# Single edits at a nanobody interface with a manganese transport regulator

The target is a manganese transport regulator, and the sequence used here may represent just one domain of it.

Target sequence: MAQKTPNTEMSSVQGEYLIRVYTMLREGSRVVGSRLAERLGVSASAVTQAFQRMERQGLAVIDQEWGVQLTPEGRSIAESIIRRHYLIERLLVDTLGFDWADADDEAERLEHSLSPKLETYLFESLGQPTTCPHGNPFPGSPDEERLLGARKLTETKAGESVEILRITEEGEDEGDLLRFAHDHGLLPGTSAVVEEIDLRAGHLMLSVEELHVEMPARWAQCVRVSSPASETTEISG

The binder is a nanobody (VHH) of 113 residues. Both chains are numbered sequentially, without an antibody numbering scheme.

Starting binder sequence: EVQLVESGGGVVQPGGSLRLSCVASRIGYRLLIMAWYRQTPGNQRDWLATILPSGLSAYADSVKGRFTVSRDNAKNTVYLQMNSLRPEDTALYYCRDKYRDYWGQGTLVTVSS

Backbone model:
């Protein structure tokens, strides 16, 4: 029996709202219209209308207490788009040598054109990647919970050594953060030492490869890092 | 599949200079965080210098002032300029991609009178 697919005629604009809602929810953030309007560069009224449309289509639910949530169908569509986005980023960076800091924008232009056949071929040809080049986990990958639950760089203490795990999707929307990370070696898998955290002044001081780096706190909150070496988290139950 | 290829090693007299180069064997492999190491027989590889994509660089104390790491991103190449060479600089020199953790095969530098 042929199974009907979800509506595949979703506009690219509606898909961008859906992806941003999904990524905010993945990070444990409450989805509020003003934040989403800023990330998308649109008016608050445009966001409100988009939420109402997604709700009418069965993709989202607007909850008074918990904010915007995705239905199972809305989540499934968002996850499909994110998988295509990450695969294109991997192709661009790993195979073609495309600039690591520019790949997110380029993948956004291409993700809606990727056919299911090519998506499957890329996944296999690229060695079944589990993260994008910026460290974010593919939906359903083995390390998804660990990477999504990783602490913020702003939640560390002076003197700690950390491994950079990922720059969040919100961080990829923050102006020049990807360029800054590229230039200063704050790449997934690299190490840094936290020298100073001064949230009142709005910055952190890091040591990366023995080089001192000053980083705005607003960007550091979009960087996820390893747990402290002396702590082991066991999940009971 | 990807190999880092060092070149420019050779025999030089004390006080001399050499410039090493490091490239990737595959087109489309962009060098990001790169480092130079050296190794003598029976010893661990010693870190010498690291260079970030921006060109910012750091050095081990043993080579500060004598060695300079640089890069030409348009050519996707990293260099190690070695000046005032001493017999104790004799070693096999490696470049390393710190981002993907690949090593080159090494190029031999011999400093002898």
């Amino acid at each position: 029996m042929a199974q009907k697919t979800p509506n595949t005629e979703m506009s690219s604009v509606q898909g961008e709202y859906l992806i941003r809602v999904y990524t905010m929810l993945r990070e444990g953030s409450r989805v509020v219209g003003s934040r989403l309007a800023e990330r998308l560069g649109v008016s608050a009224s445009a966001v409100t209308q988009a939420f109402q449309r997604m709700e009418r289509q069965g993709l989202a639910v607007i909850d008074q207490e918990w904010g915007v949530q995705l239905t199972p169908e809305g989540r499934s569509i968002a996850e499909s788009i994110i998988r295509r986005h990450y695969l294109i980023e991997r192709l661009l960076v790993d195979t073609l040598g495309f600039d690591w800091a520019d790949a997110d924008d380029e993948a956004e232009r291409l993700e809606h054109s990727l056919s299911p056949k090519l998506e499957t071929y890329l996944f296999e040809s690229l060695g079944q990647p589990t993260t994008c080049p910026h460290g974010n986990p593919f939906p359903g990958s083995p390390d998804e919970e660990r990477l999504l639950g990783a602490r913020k760089l702003t939640e560390t203490k002076a003197g700690e050594s950390v491994e950079i795990l990922r720059i969040t999707e919100e961080g990829e929307d923050e102006g020049d953060l990807l360029r800054f990370a590229h230039d200063h070696g704050l790449l997934p898998g690299t190490s840094a030492v936290v020298e100073e955290i001064d949230l009142r002044a709005g910055h952190l001081m890091l040591s990366v490869e023995e080089l001192h780096v000053e980083m705005p706190a607003r960007w550091a909150q979009c960087v996820r890092v390893s747990s402290p070496a002396s702590e082991t988290t066991e999940i009971s139950g | 599949e990807v190999q880092l290829v060092e070149s420019g090693g050779g025999v030089v007299q004390p006080g001399g200079s050499l410039r090493l180069s490091c490239v990737a064997s595959r087109i489309g492999y962009r060098l990001l965080i790169m480092a130079w190491y050296r190794q003598t027989p029976g010893n661990q590889r010693d870190w010498l210098a690291t260079i970030l994509p921006s060109g910012l660089s750091a050095y081990a104390d043993s080579v500060k002032g004598r060695f300079t790491v640089s890069r030409d991103n348009a050519k996707n190449t990293v260099y190690l300029q070695m000046n005032s060479l001493r017999p104790e600089d004799t070693a096999l020199y490696y470049c390393r991609d710190k981002y993907r953790d690949y090593w080159g095969q090494g190029t031999l530098v011999t400093v002898s009178s």

The site on the target comprises the helical residues V93 to L96 with the loop residue G97, a stretch from helical H182 through a loop to T190, and a loop and strand from E209 to V213. It offers both hydrophobic side chains and accessible backbone groups. All structures and outcomes below are computed predictions, with no affinity measurements behind them. Each design makes one edit to the running best, which is initially the starting binder.

## R30K

In CDR1, binder R30 hydrogen-bonds to the backbone of target G97. With lysine in its place, the design underperforms in silico and is set aside.

K30 rests against G97 and forms a salt bridge with target D99, but the backbone bond is lost, as is the one from binder R26 to target T95. Positive charge alone apparently cannot replace arginine here.

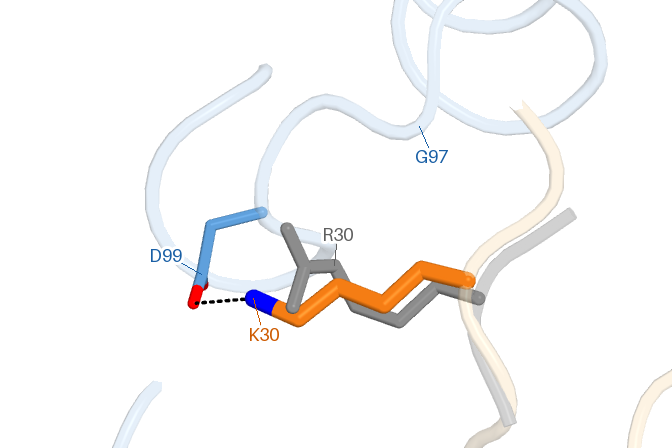
The R30K edit beside target G97 and D99, with the old side chain in gray, the new one in orange and target residues in blue. The close-ups each come from a single predicted structure, whose polar contacts are dashed; some don't hold up in repeat predictions, and the text doesn't count them.

## P53R

Arginine replaces the CDR2 proline that lies against target H182. The modelled interface deteriorates, so proline stays.

R53 gains a salt bridge and a backbone hydrogen bond with target D183, but comes close to the positive charge of target R179. Repulsion, or the loss of proline's restraint on the loop, may outweigh these gains.

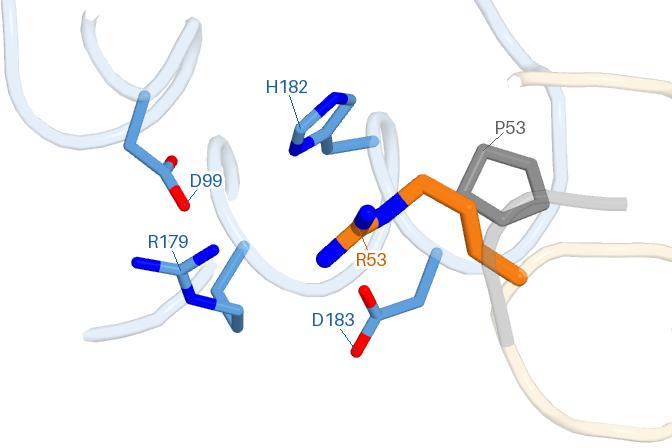
P53R with target R179, H182 and D183.

## R100W

Binder R100, in CDR3, forms a salt bridge with target D94. Tryptophan is predicted to be tolerated, faring about the same, and the running best keeps arginine.

The new ring lies against target V93 and D94. Either this packing compensates for the salt bridge, or neither interaction contributes much.

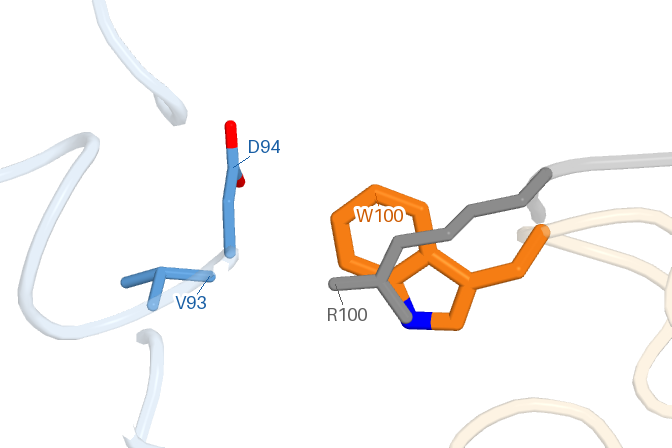
R100W beside target V93 and D94.

## Y99H

Binder Y99, also in CDR3, contacts target L187 and P188 and hydrogen-bonds to the backbone of target P133. The histidine design outperforms the starting binder in silico and becomes the running best.

H99 touches target L187 and T190, and its hydrogen bond goes to the P188 backbone instead. The smaller ring plausibly suits this loop by combining packing with a well-placed polar nitrogen.

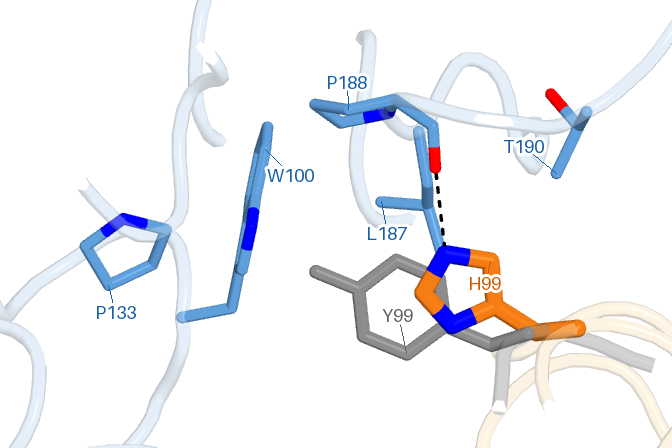
Y99H among target P133, L187, P188 and T190.

## L52F

In CDR2, binder L52 sits among target H184, E209 and L211. Phenylalanine here is predicted to be severely damaging and is not retained.

The model finds no reliable binding arrangement, so no new contacts can be described. One possibility is that a larger, flat ring cannot fit the space occupied by branched leucine.

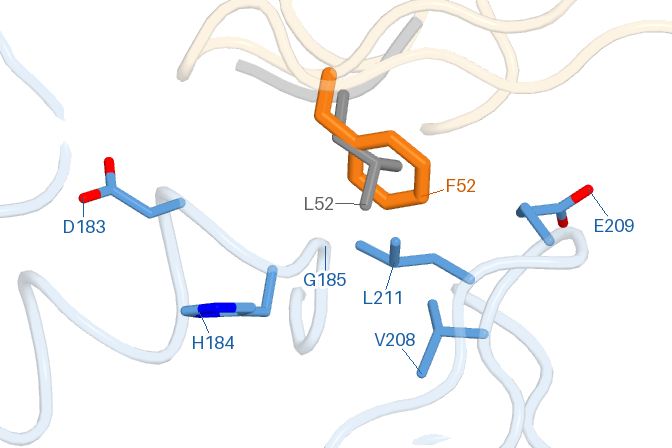
L52F with target H184, E209, L211 and their neighbours.

## R30T

Threonine now replaces the binder arginine that bonds to the backbone of target G97. By the model, this design is less likely to bind, and R30 remains.

T30 also hydrogen-bonds to that backbone, so the contacts leave the result unexplained. Arginine's reach or bonding geometry may matter beyond the mere presence of a bond.

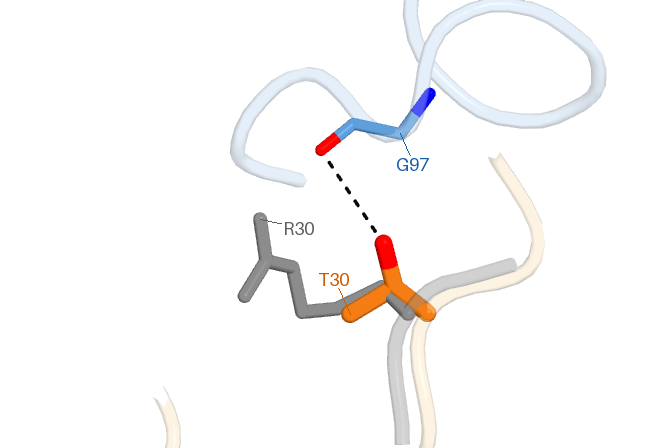
R30T next to target G97.

## P53G

In the running best, binder P53 rests on target H182 and D183. When it becomes glycine, the modelled interface deteriorates sharply, and the edit is dropped.

G53 makes a backbone hydrogen bond with D183, but binder G28 and R30 lose their bonds to target G97, and binder I33 leaves target L187. Proline's rigid ring may help to seat the whole nanobody, including CDR1.

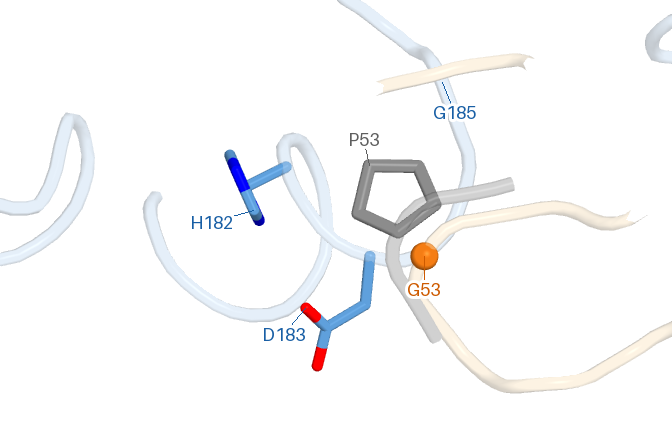
P53G with target H182, D183 and G185.

## S57M

Binder S57, in CDR2, only grazes target L211. A methionine at this position underperforms in silico, leaving the running best unchanged.

M57 likewise makes little contact with L211, while binder R26 loses its bond to target T95, and binder P53 and S54 lose contacts with target D183. The added bulk seems to disturb the interface indirectly without supplying useful packing.

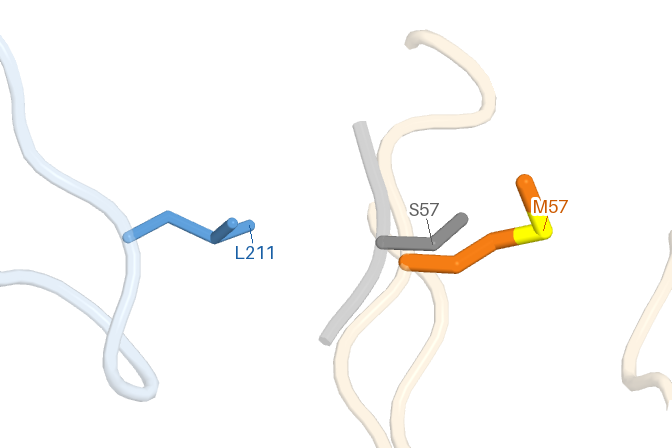
S57M near target L211.

## L56R

The adjacent binder residue, L56, makes only marginal contact with target H184 and L211. Arginine here is predicted to be advantageous and joins Y99H in the running best.

R56 lies against L211 and hydrogen-bonds to the backbone of target H212. Its aliphatic stem probably provides the packing while carrying the guanidinium group to a partner that leucine cannot bond with.

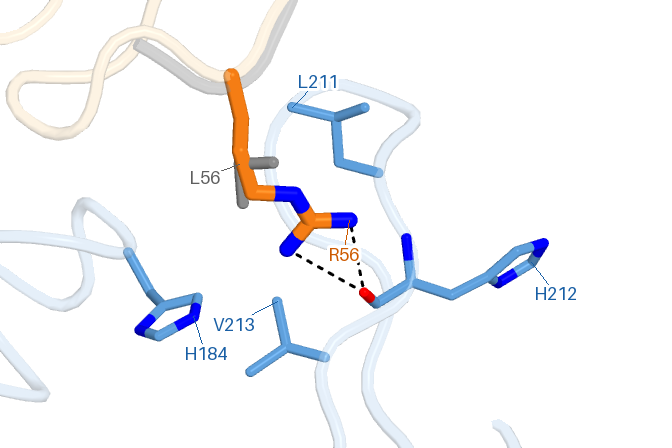
L56R among target H184, L211, H212 and V213.

## L32D

Binder L32, in CDR1, makes a hydrophobic contact with target L187. Changing it to aspartate makes the design far less likely to bind, by the model, so leucine is kept.

D32 still touches L187. The likely cost is chemical, since a carboxylate gives up favourable hydration when pressed against a nonpolar side chain.

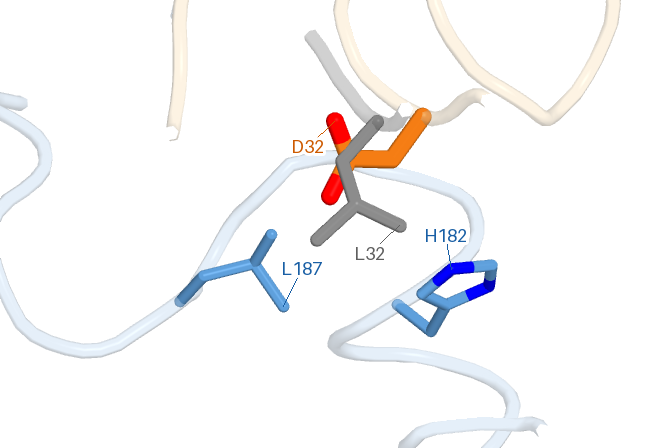
L32D beside target H182 and L187.

## H99E

Glutamate replaces binder H99, which contacts target L187 and bonds to the backbone of target P188. The edit is predicted to be damaging, and histidine stays.

E99 keeps the L187 contact but loses the P188 bond, and binder R26 loses its bond to target T95, although binder R100 regains a salt bridge with target D94. Charged glutamate cannot donate a hydrogen bond to a backbone carbonyl, which probably contributes to the decline.

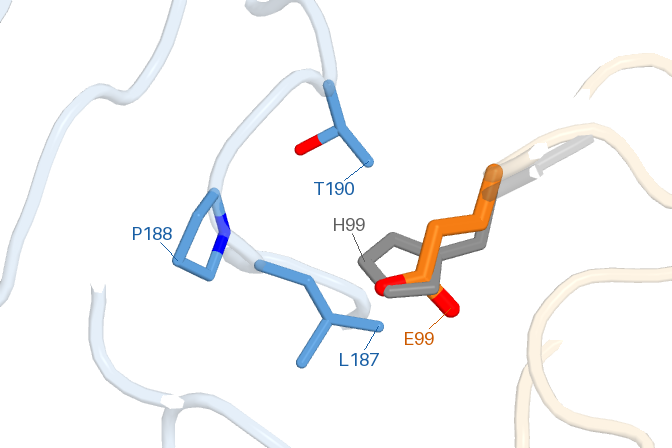
H99E with target L187, P188 and T190.

## S54K

Binder S54, in CDR2, touches target D183 and bonds to its backbone through both main chain and side chain. The lysine design underperforms in silico and is not carried forward.

K54 still touches D183 but forms neither bond, and no salt bridge appears. Its length may prevent the two backbones from approaching closely.

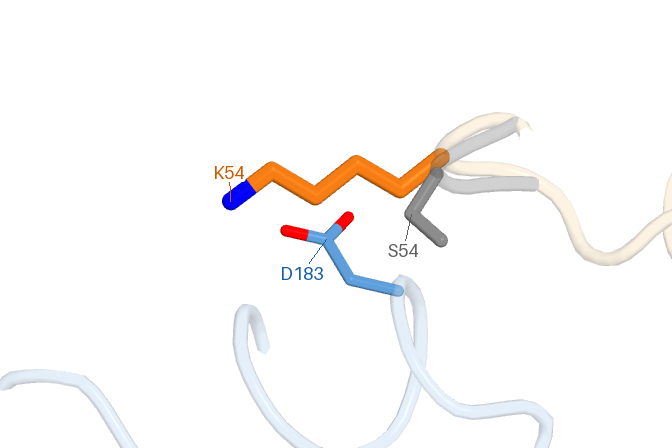
S54K beside target D183.

## S54G

The same serine, with its packing and hydrogen bonds to target D183, is changed to glycine. The modelled interface improves, and S54G enters the running best.

G54 retains only the main-chain bond with D183. Taken with the lysine result, this suggests that backbone pairing matters more than side-chain contact, and that glycine's small size or conformational freedom eases it.

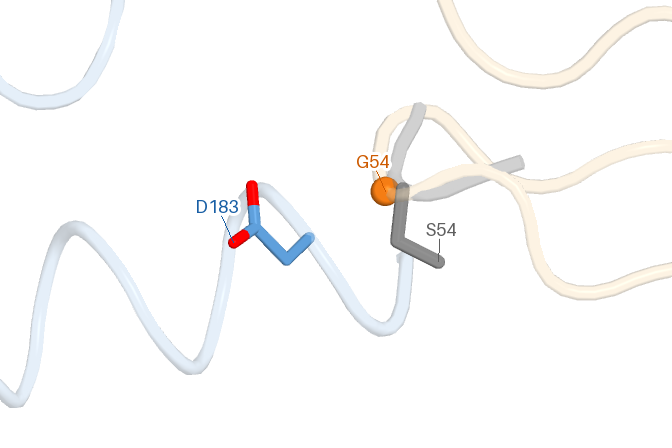
S54G beside target D183.

## R30H

Binder R30 now both rests on target G97 and bonds to its backbone. Substituting histidine is predicted to be damaging, so arginine is again retained.

H30 scarcely reaches G97. As with lysine and threonine, the replacement probably lacks arginine's combination of length and hydrogen-bonding geometry.

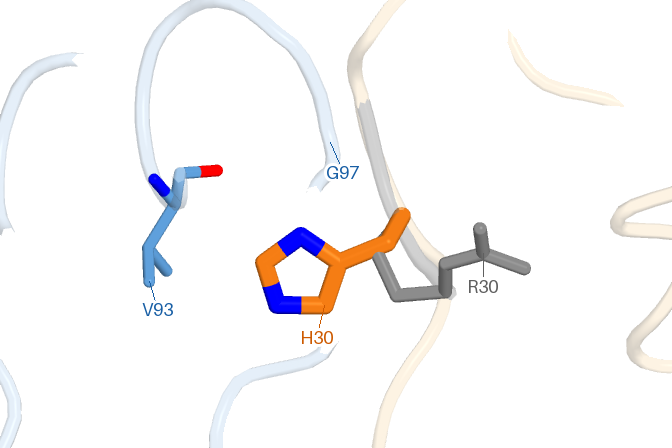
R30H with target V93 and G97.

## R56V

Valine replaces binder R56, which contacts target L211 and bonds to the backbone of target H212. The design underperforms the running best in silico and is discarded.

V56 preserves the L211 contact but loses the bond. This supports the inference that arginine's polar tip gives it the advantage over both valine and leucine.

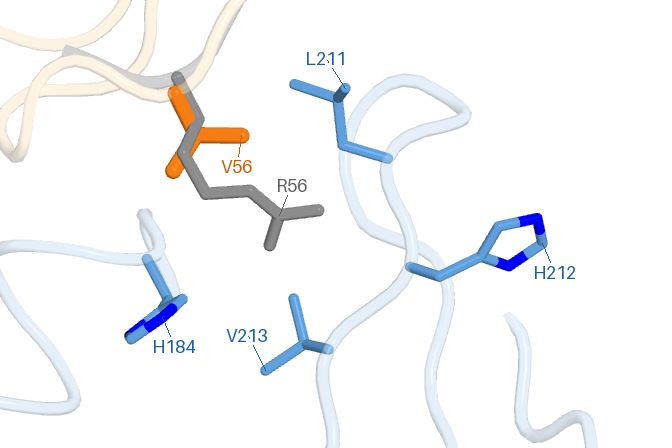
R56V among target H184, L211, H212 and V213.

## I33A

In CDR1, binder I33 spans target G185, L187 and E209. On shortening it to alanine, the modelled interface deteriorates, and isoleucine remains.

A33 has no persistent contact with the target. Binder T50 leaves E209 and, along with binder W47 and A58, engages target E210. This rearrangement apparently fails to make up for the missing hydrophobic bulk.

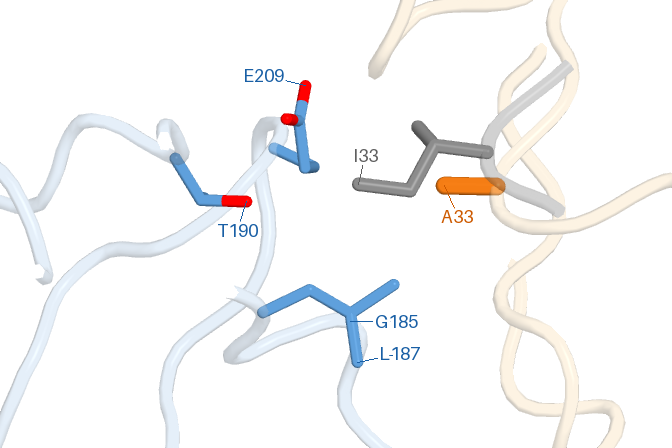
I33A with target G185, L187, T190 and E209.

## S54G+L56R+Y99H

The best design overall carries S54G+L56R+Y99H. It outperforms the starting binder in silico by a large margin, and its interface is predicted with confidence.

Final binder sequence: EVQLVESGGGVVQPGGSLRLSCVASRIGYRLLIMAWYRQTPGNQRDWLATILPGGRSAYADSVKGRFTVSRDNAKNTVYLQMNSLRPEDTALYYCRDKHRDYWGQGTLVTVSS

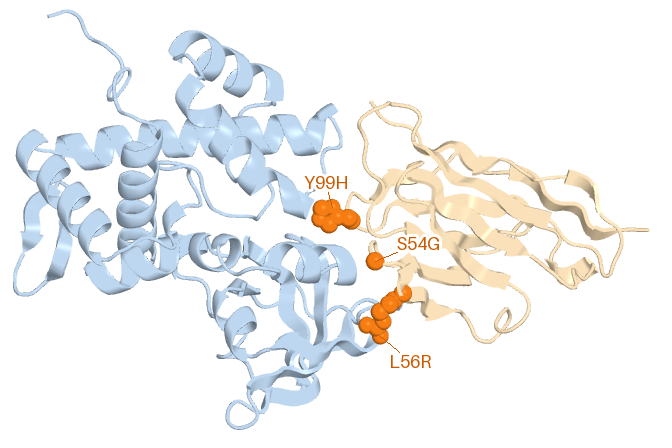
The whole final complex, with the target in pale blue, the binder in pale orange and the side chains that differ from the start as orange spheres.

The predictions favour a binder that combines hydrogen bonds to the target's backbone with well-fitted aliphatic packing. Binder R26, G28 and R30 bond to the target segment from D94 to G97, with arginine preferred at position 30. The model also favours glycine at 54 against target D183, arginine at 56 to reach target H212, and histidine at 99 for target P188.

For packing, the predictions favour binder L32 and I33 against target L187, leucine at 52 between target H184 and L211, and proline at 53 against target H182 and D183. Binder T50 and K98 contact target E209, the latter through a salt bridge, and binder A58 touches L211, although these positions, like 26 and 28, are untested.

The changes to avoid, by the model, are a negative charge at binder position 32 or 99, phenylalanine at 52, long side chains at 54 or 57, and removal of the bulk at 33 or the proline ring at 53. An extra salt bridge does not by itself improve predicted binding at this site.